Designing a minibinder against an Enterococcus PHP domain-containing protein

A glutamate sits at the end of one of this target's helices, just before the chain turns into a loop of glycine, tyrosine and histidine. Nearby, leucines and aromatic side chains form a largely nonpolar patch. The target is a PHP domain-containing protein from Enterococcus, possibly just one domain of it, and the binder is a 70-residue minibinder. All structures and outcomes here are a computer model's predictions, not measurements.

Target sequence: MKADLHVHSCYSNGFFHPKKLLSLATAQEINHLAIVDHHTFAGIEAVKEVFFESPVNLIEGIEISAFDLKRQKHVRILGYNLSNRSYIKQLCRPLLHFQTNQTLFKLKKLQAEGYHLKEEELWKEAEKATALYPCHLYRLLKKKRLWYTDGPYVLSKTYDSRRSF

Starting binder: QEELYNVVVVEYEDDKGKISVVRAVYKKEKDKNKYVKKKKKKYGDRFKVLKEVKMTKKQFEQSIMDIIYN

Predicted structure:
């Protein structure tokens, strides 16, 4: 018997759709899979809207970033099979905004380094996600070949004639 | 296998006052030097080099990861 209780889907900062995660879990002989996307139940809701037969027991969870005021420490709280999801969604809404703003700040840092990236390109990369995460920037840079060093001439802006003005 | 790449970040102002920041990466140092010389000739005092470094492939990738994940 195998379990993986700390998995993220593409609805937060993971790469795979929950349906793909269930298929991969089957292939790896994992019996229990908990999807605990950061601050959202959207991935779980998406897979439950489509009837899907799987030998894997899907555990419905969430991962929440919090701060212990008495101990002055950052903590992560994993919740499983929670009953008051509407209230938890409401609590998580500011956390999703904060995460998105942090990622947008990193986009501005890349732009200041001469990387020609647009915010709308970043949102398109994060199509299913409930916030913008660093992994979306990483994938966007690779897609635009701004991250790679292979080839005789690796340029970001110099050969983009649209940016001359 | 530590092949070095020549990275330069430049800033220049065009005739309309528009500021551009451009990152250029060249495998050969002579091509980087030619690029810098060409831009300096074109823009004169409106051109400056913000950063000039040589990086391995690993260092280049790590510099991006540092921005993204820090």
């Amino acid at each position: 018997m195998k379990a993986d209780l700390h998995v993220h889907s593409c609805y937060s900062n993971g790469f795979f759709h929950p349906k793909k995660l269930l298929s991969l879990a089957t292939a790896q002989e994992i019996n229990h899979l908990a999807i605990v996307d950061h601050h959202t139940f959207a991935g779980i809701e998406a897979v439950k809207e489509v009837f899907f037969e799987s030998p894997v027991n899907l555990i419905e969870g969430i991962e929440i970033s919090a701060f212990d005021l008495k101990r002055q420490k950052h903590v992560r709280i994993l919740g499983y099979n929670l009953s008051n999801r509407s209230y938890i969604k409401q609590l998580c809404r500011p956390l999703l905004h904060f995460q998105t703003n942090q990622t947008l700040f990193k986009l501005k840092k890349l732009q200041a380094e001469g990387y020609h990236l647009k915010e709308e390109e970043l949102w398109k990369e994060a199509e299913k996600a409930t916030a913008l995460y660093p992994c979306h920037l990483y994938r966007l840079l690779k897609k635009k070949r701004l991250w790679y060093t292979d080839g005789p001439y690796v340029l970001s802006k110099t050969y983009d004639s649209r940016r001359s003005f | 296998q530590e092949e070095l790449y020549n990275v330069v970040v430049v800033e220049y102002e065009d005739d309309k006052g528009k500021i551009s920041v451009v990152r250029a990466v060249y495998k050969k140092e002579k091509d980087k030097n030619k690029y810098v010389k060409k831009k300096k000739k074109k823009y004169g005092d409106r051109f400056k080099v913000l950063k000039e470094v040589k990086m391995t492939k690993k260092q280049f990738e790590q510099s991006i990861m540092d921005i993204i994940y820090n």

The glutamate is target Glu113. At the start it forms salt bridges with binder Arg23, on the second strand, and binder Lys51, on the third. The binder's second helix lays Phe60, Ile64, Met65, Ile67, Ile68 and Tyr69 against the neighbouring surface. Each candidate is made from the running best and compared with it, and all changes are in the binder.

The first candidate combines Y5E, V22E and I67S, and ranks far worse. The model cannot place it reliably on the target. Tyr5 has no lasting contact and Val22 only grazes the surface, but Ile67 rests against target Lys109 and Leu110. Losing that nonpolar contact to a small, polar serine is a plausible cause, though the two new negative charges could also contribute.

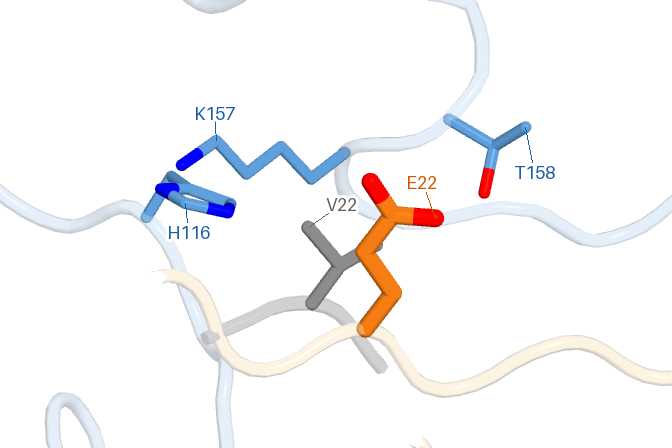
V22E laid onto the earlier pose, with the old side chain in gray, the new one in orange, and target His116, Lys157 and Thr158 in blue. Dashes in these pictures mark polar contacts in a single prediction; a bond that most other predictions lack is treated as absent in the text.

V36I, in the first helix, is predicted to be neutral. Neither valine nor the slightly larger isoleucine keeps a contact with the target. Binder Met65 picks up packing against target Trp147, with no evident benefit, and the starting design remains the running best.

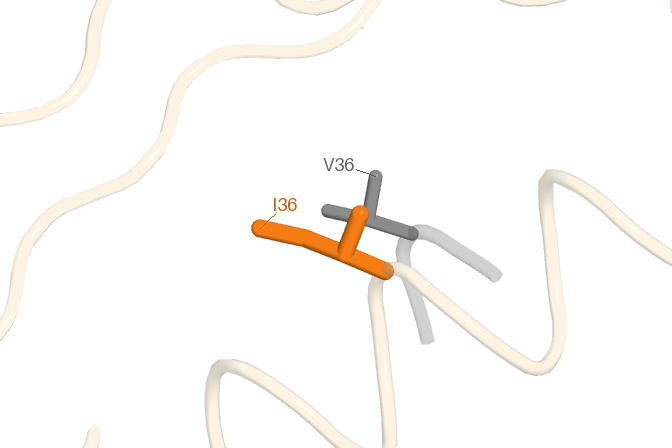
V36I, with no target residue close enough to be drawn.

With R23V the modelled interaction gets much weaker. Besides pairing with target Glu113, Arg23 lies against Gly114 and Tyr115 and hydrogen bonds to Tyr115 and Ser156. Valine is short and uncharged, with no side-chain hydrogen bond donor, which probably explains why no dependable placement emerges.

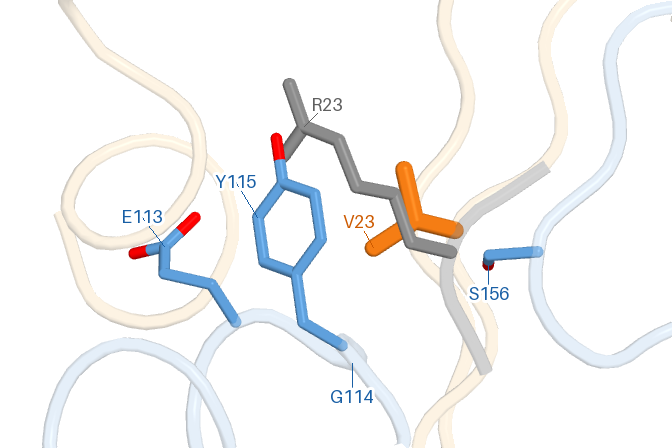
R23V laid onto the earlier pose, near target Glu113, Gly114, Tyr115 and Ser156.

I68P is predicted to be strongly deleterious. Ile68 nestles among target Pro134, Leu137, Tyr138 and Leu141, while its backbone hydrogen bonds to Lys106. Proline offers less nonpolar reach and lacks the amide hydrogen a helix normally uses. It likely disturbs both packing and helix shape, and the binding geometry becomes uncertain.

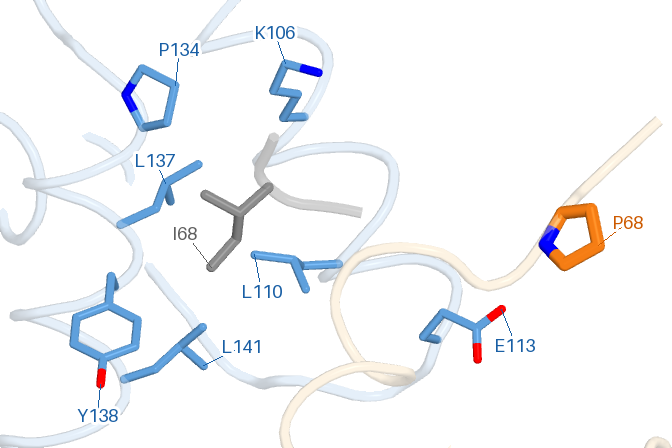
I68P laid onto the earlier pose, with target residues including Lys106, Pro134, Leu137, Tyr138 and Leu141.

Together, V21T, Y26V and D31E rank about level with the running best and are not kept. Thr21 settles against target Gly114, which valine only brushed, while Val26 gives up the tyrosine's contact with target Leu155. Position 31 stays out of the interface. These effects may be small, or they may cancel.

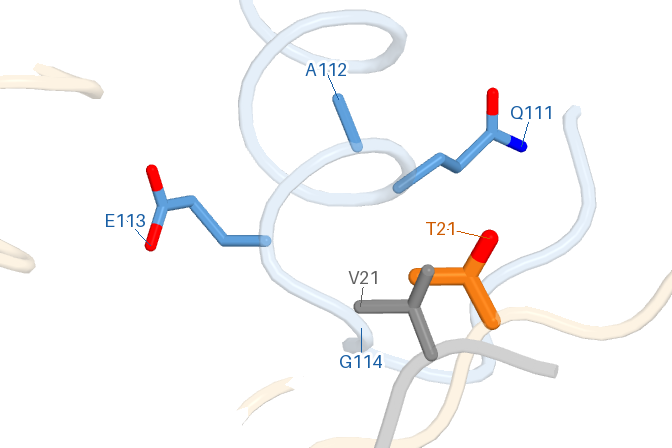
V21T beside target Gln111, Ala112, Glu113 and Gly114.

A candidate carrying R23Q, A24R and M65I ranks far worse, and its position on the target is unresolved. Glutamine can hydrogen bond but cannot form a salt bridge with target Glu113. Arg24 adds bulk where alanine skims target Leu155 and Ser156, and Ile65 replaces a flexible methionine lying on target Tyr138. Given R23V, the lost arginine is a likely suspect, but it is not isolated here.

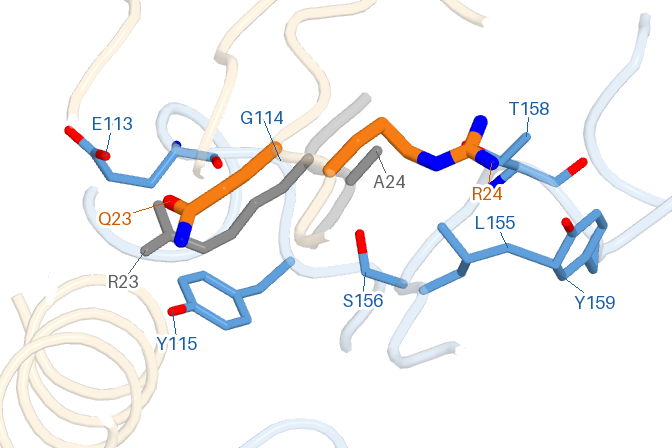
R23Q and A24R laid onto the earlier pose, with target residues including Glu113, Tyr115, Leu155 and Ser156.

Y69D, near the end of the second helix, is predicted to be beneficial. The tyrosine packs against target Pro134, whereas aspartate lies against target Tyr138 and hydrogen bonds to it. A carboxylate is a good acceptor for a tyrosine hydroxyl, so this directed contact may be worth more than the ring's packing. Binder Met65 also gains contact with target Trp147. This candidate becomes the running best.

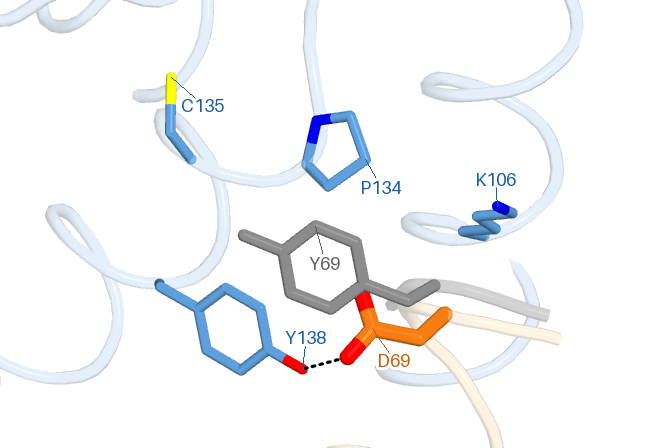
Y69D with target Lys106, Pro134, Cys135 and Tyr138.

R23K makes the modelled interaction weaker. In the running best, Arg23 holds target Glu113 and Tyr115 and shares a backbone hydrogen bond with Gly114. Lysine keeps the charge, yet the model is unsure how this binder docks. Arginine's flat guanidinium group can donate hydrogen bonds in several directions, which suggests that shape matters here as well as charge.

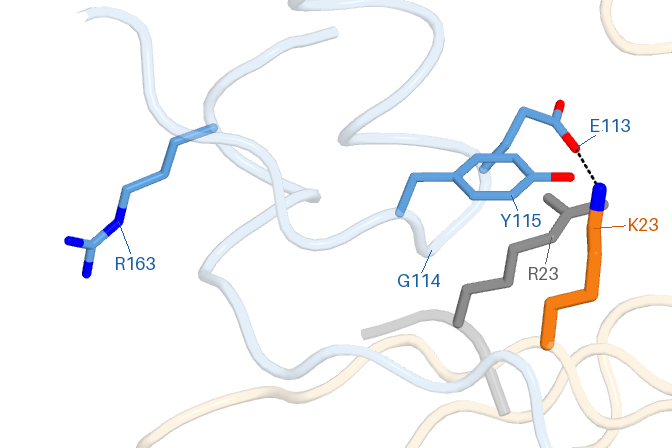
R23K near target Glu113, Gly114, Tyr115 and Arg163.

On its own, Y26F ranks far worse. The change removes only a hydroxyl, and Tyr26 has no persistent target contact in the running best, yet the complex is no longer predicted with confidence. The contacts do not explain this result.

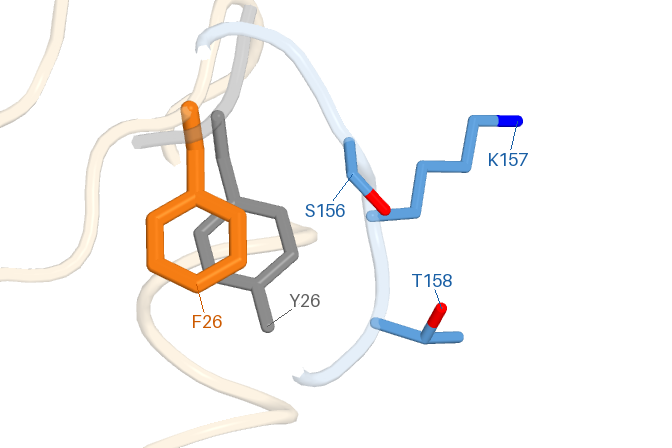
Y26F laid onto the earlier pose, near target Ser156, Lys157 and Thr158.

V21Q, R23Y and V25M, all on the second strand, are predicted to be strongly deleterious as a set. No reliable arrangement is found. The two valines touch the target only lightly, while tyrosine at position 23 removes the positive partner for target Glu113. That fits the earlier arginine replacements, although the longer side chains on either side may share the blame.

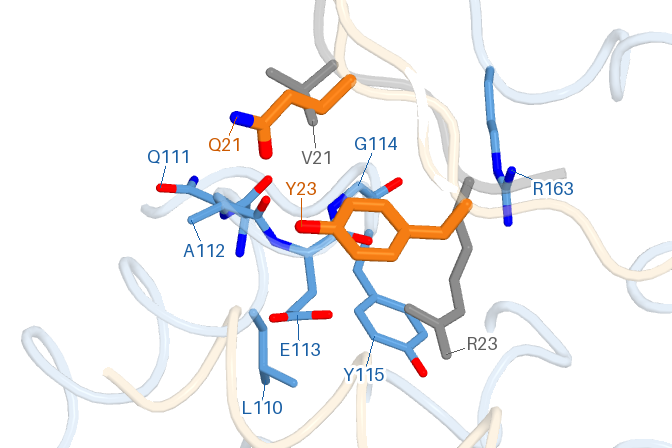
R23Y and V21Q laid onto the earlier pose, with target residues including Ala112, Glu113, Gly114 and Tyr115.

The combination of Y5F, V25N and D69Q ranks worse, again with uncertain docking. Tyr5 is out of contact and Val25 just brushes target Leu155, so the clearest interaction at stake is that of Asp69 with target Tyr138. Glutamine is longer and neutral and may reproduce it poorly. Asparagine is also less suited to a strand than valine, so the cause stays open.

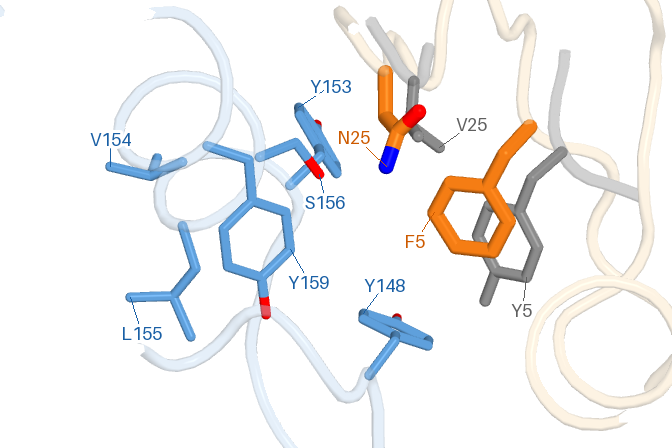
V25N and Y5F, with target residues including Tyr148, Val154, Leu155 and Ser156.

With D31Y, K57L and D69E, the modelled interaction gets weaker. Tyr31 stays clear of the target, and Leu57 packs against target Tyr148 where lysine only skirted Thr149 and Asp150. Glu69 keeps the negative charge but loses target Tyr138 and merely grazes Lys106. One extra methylene may misplace the carboxylate, though the accompanying changes prevent a firm assignment.

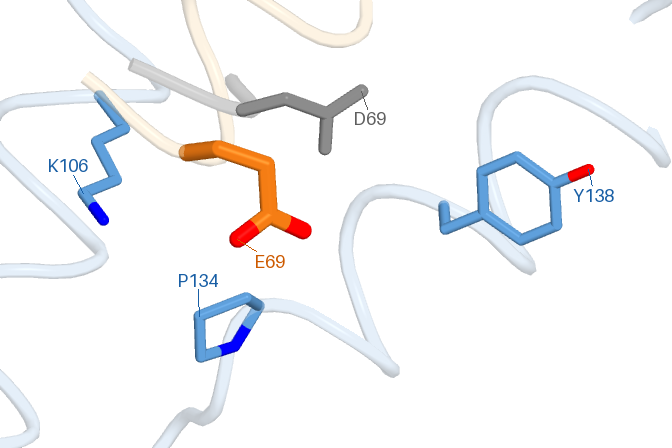
D69E with target Lys106, Pro134 and Tyr138.

F60Q, in the second helix, ranks far better. Phenylalanine packs against target Tyr115 and Thr149 in the running best, whereas glutamine makes only glancing contact with Tyr115 and Tyr148. No new bond accounts for the gain. Perhaps the rigid ring hinders the fit, and a flexible polar side chain lets the helix settle. The change joins Y69D in the running best.

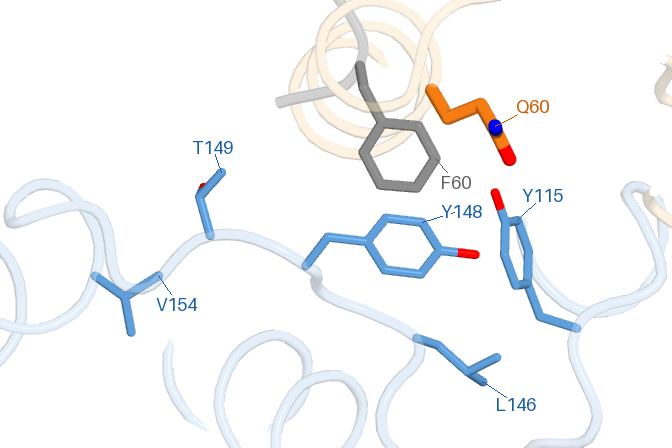
F60Q with target Tyr115, Leu146, Tyr148, Thr149 and Val154.

R23W is predicted to be strongly deleterious. Arg23 now bonds to the backbone of target Glu113 as well as its side chain, and still engages Gly114 and Tyr115. Tryptophan offers a broad flat surface but no charge and only one side-chain donor. The model finds no convincing placement, suggesting that bulk cannot stand in for this polar network.

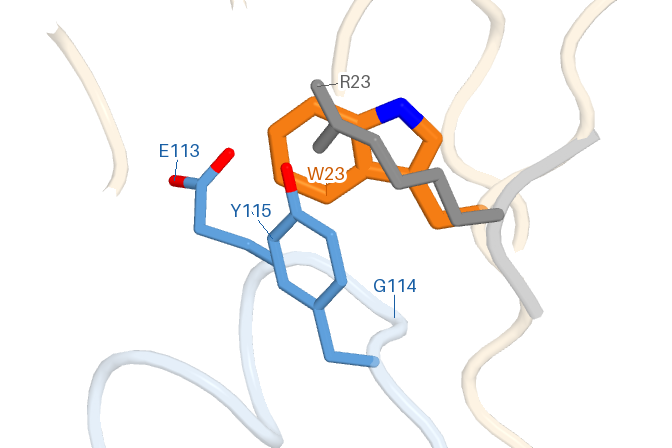
R23W laid onto the earlier pose, near target Glu113, Gly114 and Tyr115.

After I64S the modelled interaction is much weaker. Ile64 fills the space between target Leu110, Tyr115 and Trp147. Serine hydrogen bonds to Trp147 but gives up that packing, and the binder moves. Its Arg23 loses the salt bridge and backbone bond to target Glu113, and its Asp69 no longer packs against target Tyr138. The isoleucine appears to hold other contacts in register.

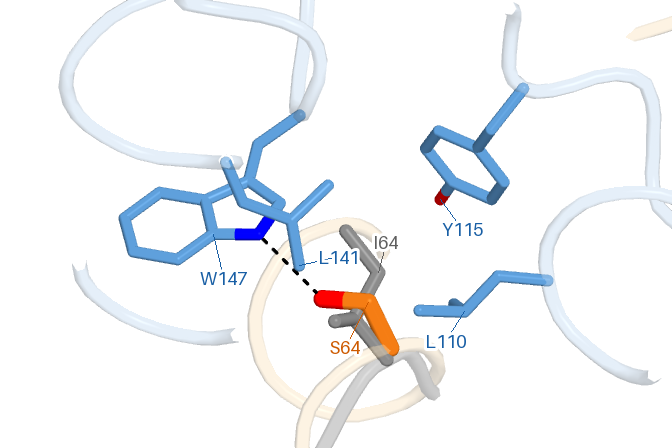
I64S, with the old binder laid onto the new pose, among target Leu110, Tyr115, Leu141 and Trp147.

R23G ranks far worse. Glycine retains the backbone hydrogen bond with target Gly114, but the contacts with Glu113 and Tyr115 disappear and the binder shifts. Backbone pairing alone seems insufficient at this position.

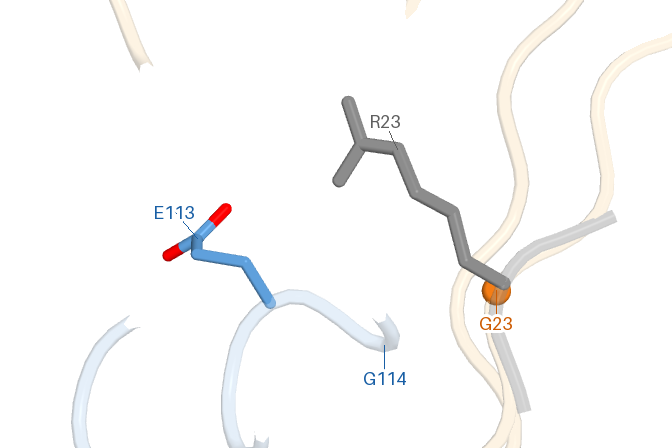
R23G, with the old binder laid onto the new pose, beside target Glu113 and Gly114.

Made together, V22S, A24G and Y26F are predicted to be beneficial. Where Val22 only brushed target Gly114, serine hydrogen bonds to His116. Positions 24 and 26 have no lasting contact before or after. The binder repositions, so that its Val21 backbone also bonds to target His116, and its Glu61 packs against target Leu155 and bonds to the Ser156 backbone. Ser22 is an appealing explanation, but no candidate tests it alone. Y26F ranked far worse by itself in an earlier design, so its effect seems to depend on context. All three changes enter the running best.

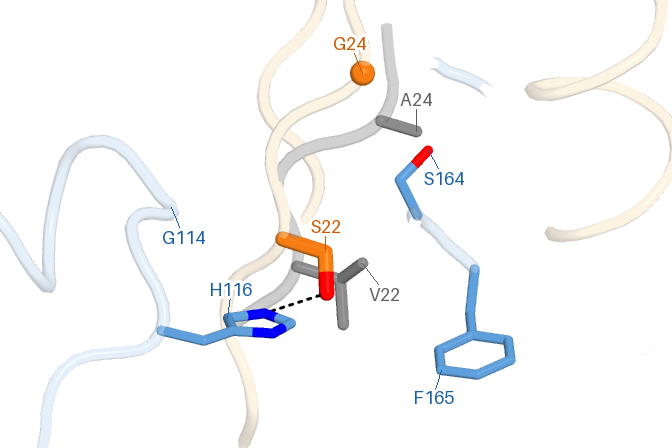
V22S and A24G with target Gly114, His116, Ser164 and Phe165.

Q60F restores the original ring, and the modelled interaction gets much weaker. Gln60 has no persistent contact, and phenylalanine only skims target Tyr115 and Leu146. The binder shifts, and its Glu61 trades target Leu155 and Ser156 for Tyr148. As with F60Q, the result suggests that the ring interferes with how the helix sits, so a residue can matter without gripping the target itself.

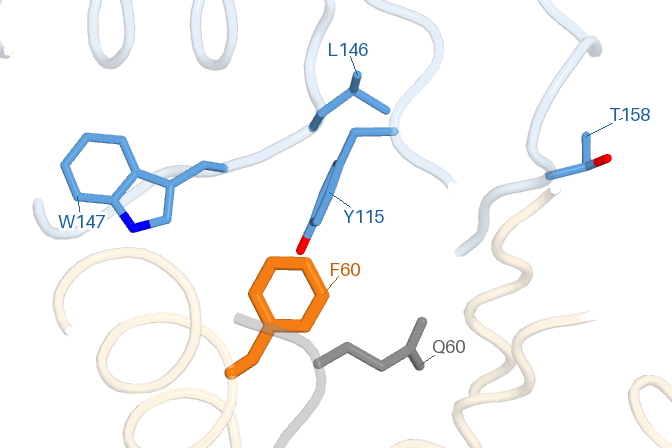
Q60F with target Tyr115, Leu146, Trp147 and Thr158.

The best design overall carries V22S, A24G, Y26F, F60Q and Y69D. It ranks far better than the start and its interface is predicted with confidence, though whether it really binds is unknown.

Final binder: QEELYNVVVVEYEDDKGKISVSRGVFKKEKDKNKYVKKKKKKYGDRFKVLKEVKMTKKQQEQSIMDIIDN

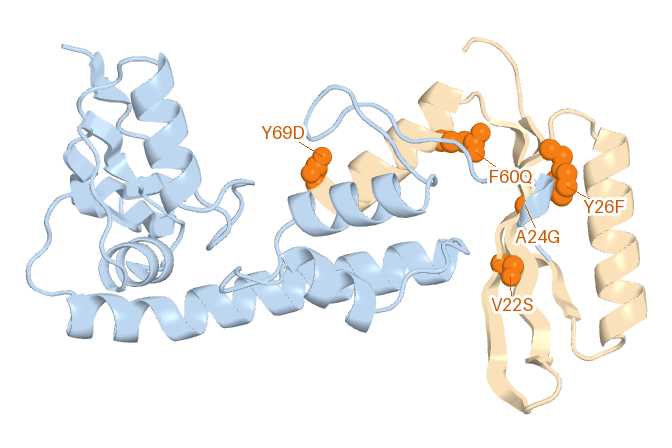
The final complex, with the target in pale blue, the binder in pale orange, and side chains that differ from the start as orange spheres.

The predictions favor a binder that holds this target with a polar strand and a largely nonpolar helix face. On the strand, position 23 calls for arginine, which engages target Glu113, Gly114 and Tyr115 while binder Lys51 also pairs with Glu113. Every candidate replacing the arginine ranks lower, even with lysine. Serine at 22 offers a hydrogen bond to target His116, though its benefit is seen only alongside other changes.

On the helix, the predictions favor nonpolar bulk at binder Ile64, against target Tyr115, and at Ile68, against target Leu110, Pro134, Leu137 and Tyr138. Met65 and Ile67 extend that face, but neither is tested alone. At the edges, the short acidic Asp69 suits target Tyr138, Glu61 reaches target Leu155 and Ser156, and position 60 does better with glutamine than with phenylalanine. The choices to avoid are replacing Arg23, serine at 64, proline at 68, phenylalanine at 60 and, less certainly, serine at 67 or a longer side chain at 69.